Researcher: The target is the DNA polymerase, beta domain protein region, from Treponema primitia.

Target sequence: MKINFDKDIQLIKETILNNIDAKSIYLFGSYAYGKPNEDSDIDIYTVLPDKYKNTTEIYAKIIRELSDKNIFFIDLLLVNENIFNSRKNDYILENTIYNKGKIIYES

Starting antibody Fv: VH: EVQLVQSGAEVKKPGSSVKVSCKASGYGSTFKKPHWVRQAPGQSLEWIGYIYNEFGITDYNQKFKNRATLTVDNPTNTAYMELSSLRSEDTAFYYCVNQPNALYYWGQGTLVTVSS VL: DIQLTQSPSTLSASVGDRVTITCRASESSGLIVVNPETWFQQKPGKAPKLLMYAASYRASGVPSRFSGSGSGTEFTLTISSLQPDDFATYYCQQNHGFRLSFGQGTKVEVK

Modeller: However plausible they seem, the structures and binding effects here are all predicted, not measured.

Researcher: Numbering each chain sequentially, what does VH p.Thr30Ser do?

Modeller: The threonine has no stable contact with the target, and the substitution is computed to be neutral. Serine has none either, so the missing methyl probably matters little. The starting design remains the current lead.

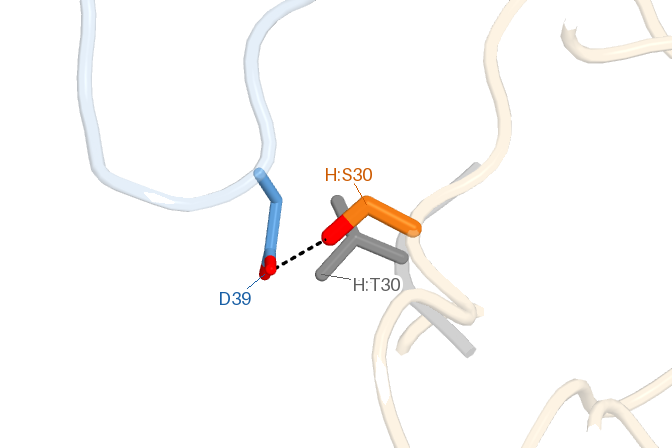
VH p.Thr30Ser near target Asp39, with the old side chain gray, the new one orange and the target blue. Throughout, dashed lines are the polar contacts of just the one model drawn; the text counts only contacts that most of the models share.

Researcher: What about VH p.Thr58Trp / VL p.Val34Lys?

Modeller: VH Thr58 grazes target Ile92, and VL Val34 rests against target Leu77. This mutant ties in silico and is set aside. The pose shifts, with tryptophan against target Ile92, while lysine meets target Lys53 and forms a backbone hydrogen bond with Thr55. Gains and losses may cancel.

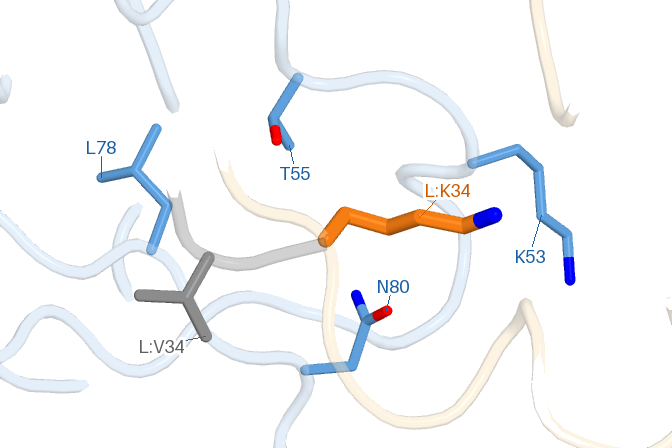
VL p.Val34Lys near target Lys53 and Thr55, with the old binder overlaid on the new pose.

Researcher: And VH p.Phe55Ile?

Modeller: The phenylalanine lies against target Phe28, Gly29 and Tyr33. The mutant outperforms in silico and becomes the current lead. Isoleucine keeps the Gly29 and Tyr33 contacts, VH Lys33 gains a salt bridge to target Asp41, and VH Glu54 escapes the like charge of target Asp43, although VH Lys32 loses its bridge there. A smaller hydrophobic residue may let the neighboring charges settle better.

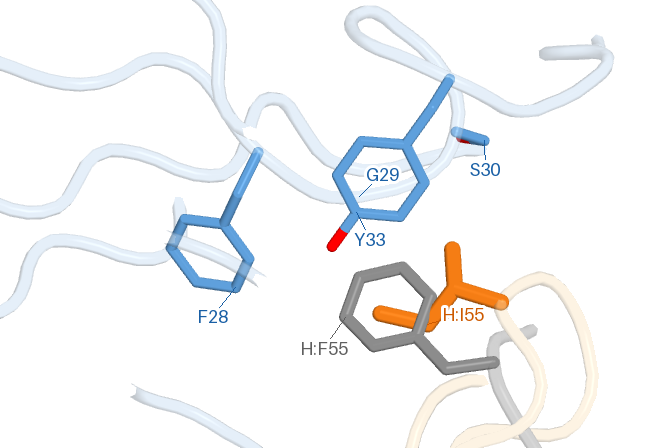
VH p.Phe55Ile beside target Phe28, Gly29 and Tyr33.

Researcher: How does VL p.Arg99Pro fare?

Modeller: This CDR-L3 arginine leans on target Tyr91. Proline is computed to be strongly unfavorable, and no reliable pose emerges. It may both remove that packing and distort the loop.

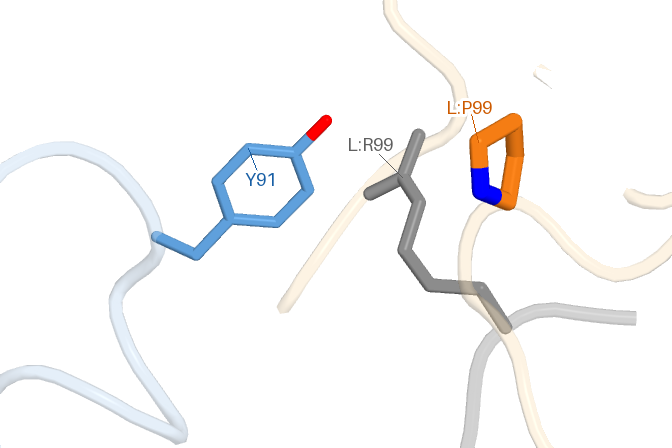
VL p.Arg99Pro near target Tyr91, overlaid on the earlier design's pose.

Researcher: What happens with VH p.Lys33Asn / p.Ile55Arg?

Modeller: The lysine forms salt bridges with target Asp41 and Asp75, while the isoleucine contacts target Gly29 and Tyr33. The mutant underperforms severely in silico. Its placement is too uncertain to read contacts from, and either substitution could be responsible.

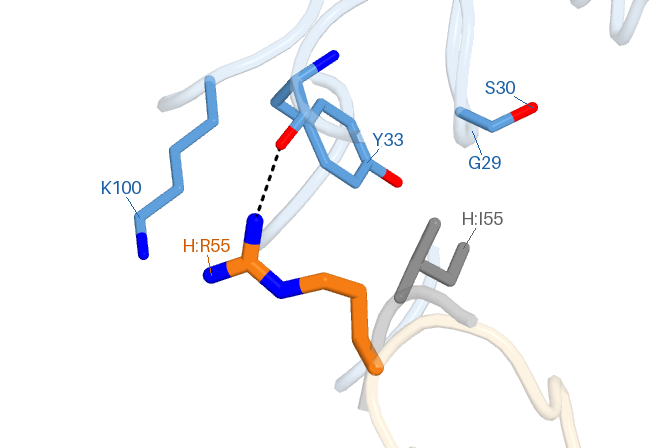
VH p.Ile55Arg with target Gly29, Ser30, Tyr33 and Lys100.

Researcher: And VH p.Lys33Asn / p.Ile55Asn?

Modeller: The same salt bridges and packing are involved. This pair is also computed to be strongly unfavorable, again without a dependable pose. Losing the lysine's charge is a plausible shared cause, but both mutants also make VH position 55 polar, so the effects cannot be separated.

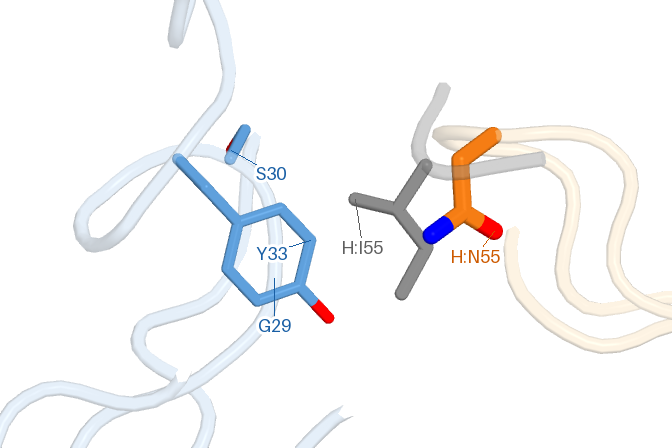
VH p.Ile55Asn with target Gly29, Ser30 and Tyr33.

Researcher: What does VH p.Asp59Phe do?

Modeller: This CDR-H2 aspartate sits against target Ile92. In silico, the mutant underperforms the current lead. Phenylalanine finds no lasting contact, suggesting that the ring fits poorly despite the hydrophobic residue nearby.

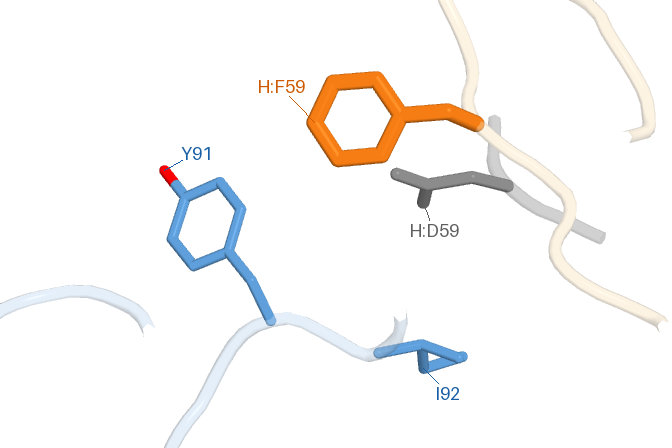
VH p.Asp59Phe near target Tyr91 and Ile92.

Researcher: How about VL p.Pro36Val?

Modeller: The CDR-L1 proline contacts target Tyr59. Valine is computed to be neutral and is not kept. It meets the same tyrosine, so either small nonpolar side chain seems adequate.

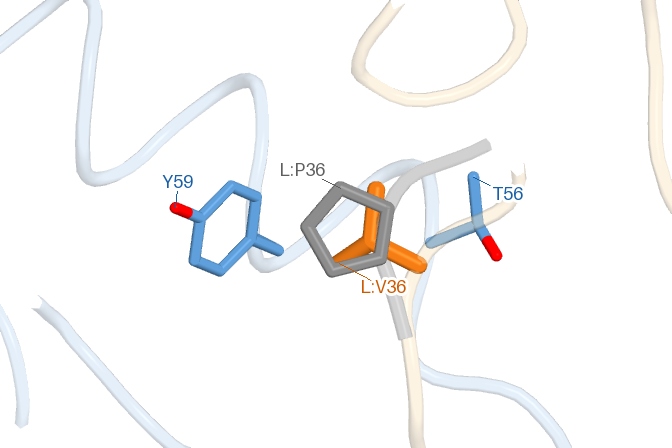
VL p.Pro36Val beside target Thr56 and Tyr59.

Researcher: And VH p.Tyr52Arg?

Modeller: The tyrosine touches target Asp43 and hydrogen-bonds to it. The substitution is computed to be unfavorable, even though arginine forms salt bridges with target Asp43 and Asp75. The contacts do not explain this, though stripping water from the charges may cost more than pairing them returns.

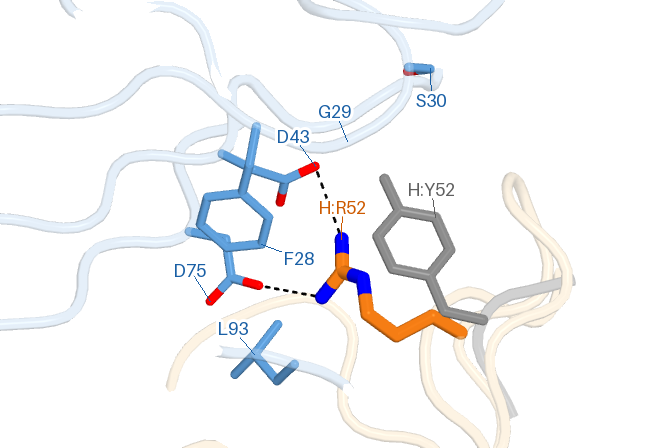
VH p.Tyr52Arg among target Phe28, Asp43 and Asp75.

Researcher: What comes of VL p.Phe98Tyr?

Modeller: This CDR-L3 ring nestles among target Phe28, Asp75, Leu77 and Leu93. Tyrosine is computed to be favorable and joins the current lead. It preserves that packing and adds a hydrogen bond to Asp75. The hydroxyl probably suits a hydrophobic patch with an acidic edge, even as VH Lys33 loses its bridge to target Asp41.

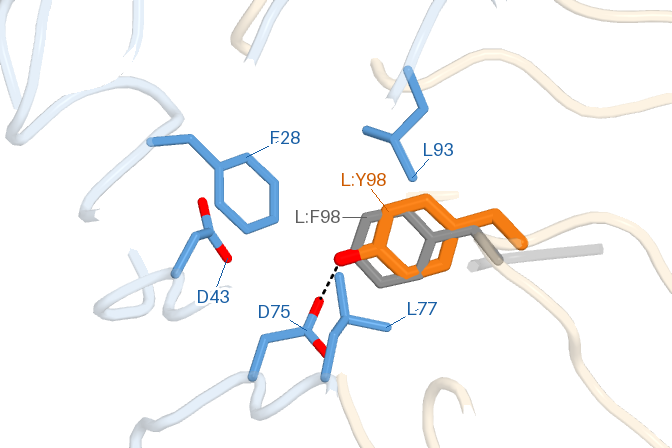
VL p.Phe98Tyr among target Phe28, Asp75, Leu77 and Leu93.

Researcher: What about VH p.Asp59Glu?

Modeller: The aspartate still rests on target Ile92. The mutant underperforms in silico. Glutamate retains that contact and adds hydrogen bonds to the backbone of target Ile92 and Leu93, so the contacts leave the decline unexplained.

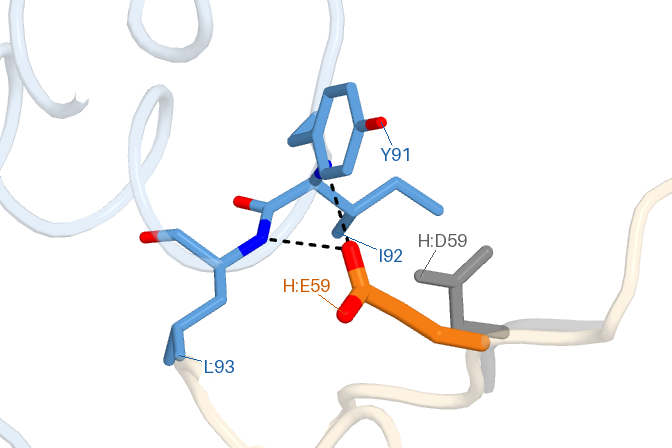
VH p.Asp59Glu beside target Tyr91, Ile92 and Leu93.

Researcher: And VL p.Gly30Asp?

Modeller: This CDR-L1 glycine only brushes target Lys53. Aspartate is computed to be unfavorable. It makes marginal contact with target Ile83, while VL His96 loses its backbone hydrogen bond to target Arg87. The loop may need glycine's flexibility.

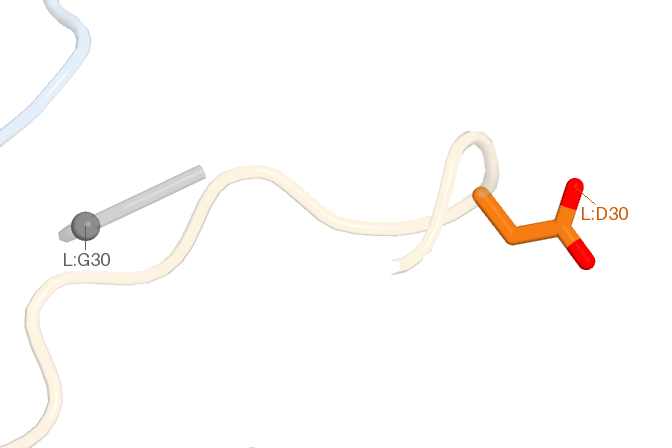
VL p.Gly30Asp, with the old binder overlaid on the new pose and no target residue close enough to draw.

Researcher: How does VL p.His96Asn compare?

Modeller: The histidine makes that backbone hydrogen bond to target Arg87. The mutant matches the current lead in silico, so histidine stays. Asparagine also hydrogen-bonds to Arg87, probably an even trade.

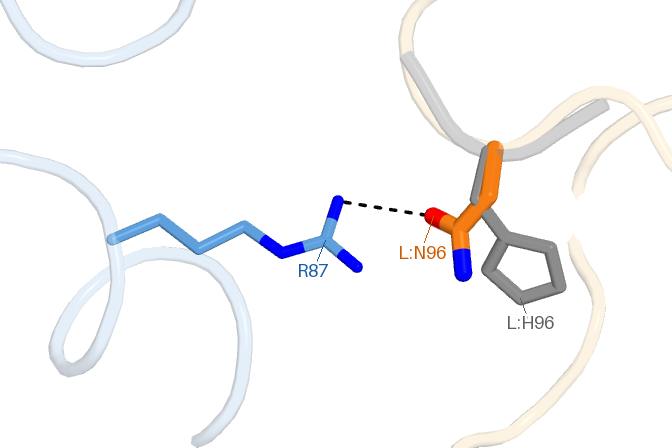
VL p.His96Asn beside target Arg87.

Researcher: What does VH p.Lys32Arg change?

Modeller: In the current lead, this CDR-H1 lysine touches target Asp41 and pairs with Asp43. Arginine is computed to be neutral and is not adopted. It forms a salt bridge with target Asp41, contacts Phe73 and hydrogen-bonds to the Asp39 backbone. VH Glu54 loses its hydrogen bond to target Ser30, perhaps offsetting the gains.

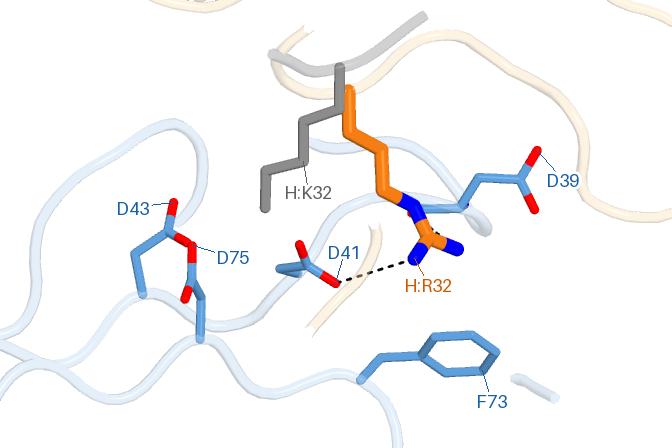
VH p.Lys32Arg among target Asp39, Asp41, Asp43 and Phe73.

Researcher: And VH p.Asp59Asn / VL p.Ser29Thr?

Modeller: The aspartate contacts target Ile92, and the serine skims target Lys53. Together the substitutions underperform in silico. Neither new residue holds a target contact, and CDR-L3 loses interactions with target Arg87 and Tyr91. A preference for aspartate's size and charge would fit every mutant at VH position 59, although the threonine may contribute here.

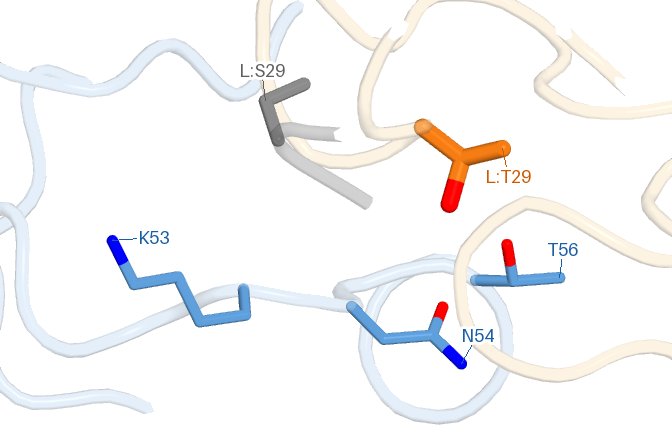
VL p.Ser29Thr near target Lys53, Asn54 and Thr56, with the old binder overlaid on the new pose.

Researcher: What happens with VL p.Leu31Pro?

Modeller: The leucine lightly touches target Lys53 and Asn80. The substitution is computed to be unfavorable. Proline makes only glancing contacts with target Leu78, Val79, Asn80 and Ile83, and the bond between VL His96 and target Arg87 disappears. Proline may constrain CDR-L1 awkwardly.

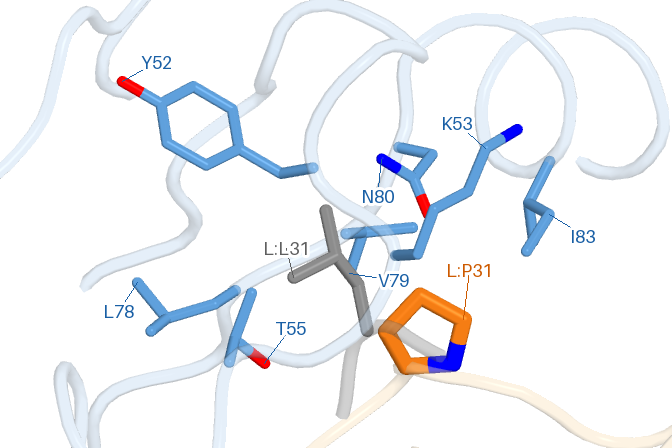
VL p.Leu31Pro near target Lys53, Leu78, Val79, Asn80 and Ile83.

Researcher: How about VL p.Ser56Phe?

Modeller: This CDR-L2 serine has no persistent target contact. The mutant outperforms the current lead in silico and replaces it. Phenylalanine lies along target Thr56, Glu57 and Ala60, probably covering helix surface that serine cannot reach. CDR-L1 also gains hydrogen bonds through its backbone to target Leu78 and Tyr59.

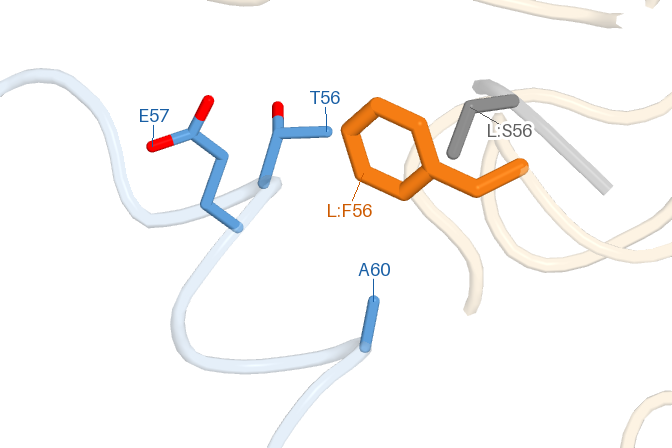
VL p.Ser56Phe beside target Thr56, Glu57 and Ala60.

Researcher: And VH p.Pro100Arg / VL p.Gly97Leu?

Modeller: The CDR-H3 proline just reaches target Asp41, and the CDR-L3 glycine grazes target Leu77 and Leu93. The pair is computed to be favorable and is carried forward. Arginine forms a salt bridge with target Asp41 and hydrogen-bonds to the Asp39 backbone, while leucine settles against target Arg87. Complementing the acidic loop and adding packing could both help, but neither substitution is assessed alone.

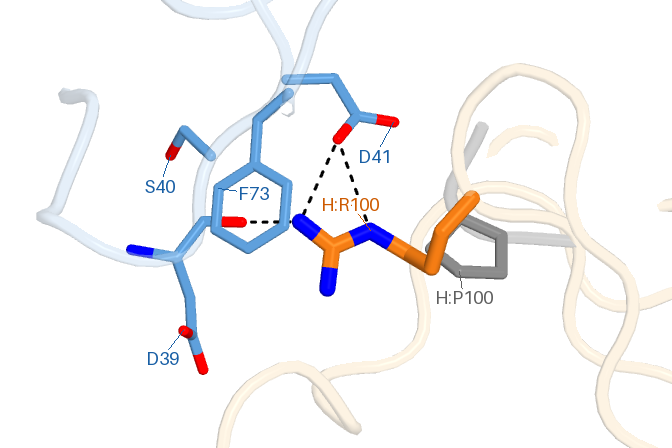
VH p.Pro100Arg near target Asp39, Ser40, Asp41 and Phe73.

Researcher: Which design is best overall?

Modeller: The one carrying VH p.Phe55Ile / p.Pro100Arg and VL p.Ser56Phe / p.Gly97Leu / p.Phe98Tyr. It far outperforms the starting design in silico, and its interface is predicted with confidence.

Its sequence is: VH: EVQLVQSGAEVKKPGSSVKVSCKASGYGSTFKKPHWVRQAPGQSLEWIGYIYNEIGITDYNQKFKNRATLTVDNPTNTAYMELSSLRSEDTAFYYCVNQRNALYYWGQGTLVTVSS VL: DIQLTQSPSTLSASVGDRVTITCRASESSGLIVVNPETWFQQKPGKAPKLLMYAAFYRASGVPSRFSGSGSGTEFTLTISSLQPDDFATYYCQQNHLYRLSFGQGTKVEVK

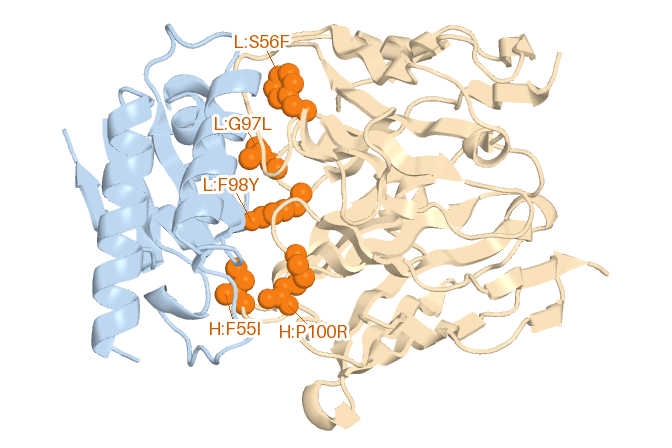
The final complex, with the target pale blue, the binder pale orange and side chains that differ from the start as orange spheres.

Researcher: What does this target want from a binder?

Modeller: The predictions favor well-placed positive charges and hydrogen-bond donors facing the target's aspartates. In the best design, VH Lys33 pairs with target Asp43 and Asp75, and VH Arg100 with target Asp41. VH Tyr52 and VL Tyr98 combine ring packing with hydrogen bonds to target Asp43 and Asp75, respectively.

Around that acidic patch, they favor nonpolar side chains: a compact VH Ile55 against target Tyr33, an aromatic VL Phe56 on the helix bearing target Ala60, and proline or valine at VL position 36 against target Tyr59. VL Leu97 adds packing against target Arg87, though its support comes only in combination with VH Arg100.

They disfavor arginine at VH position 52, replacing VH Asp59, and losing VH Lys33 while making VH position 55 polar. In VL, they argue against proline at positions 31 and 99 and aspartate at position 30. Extra salt bridges or hydrogen bonds alone do not ensure better predicted binding.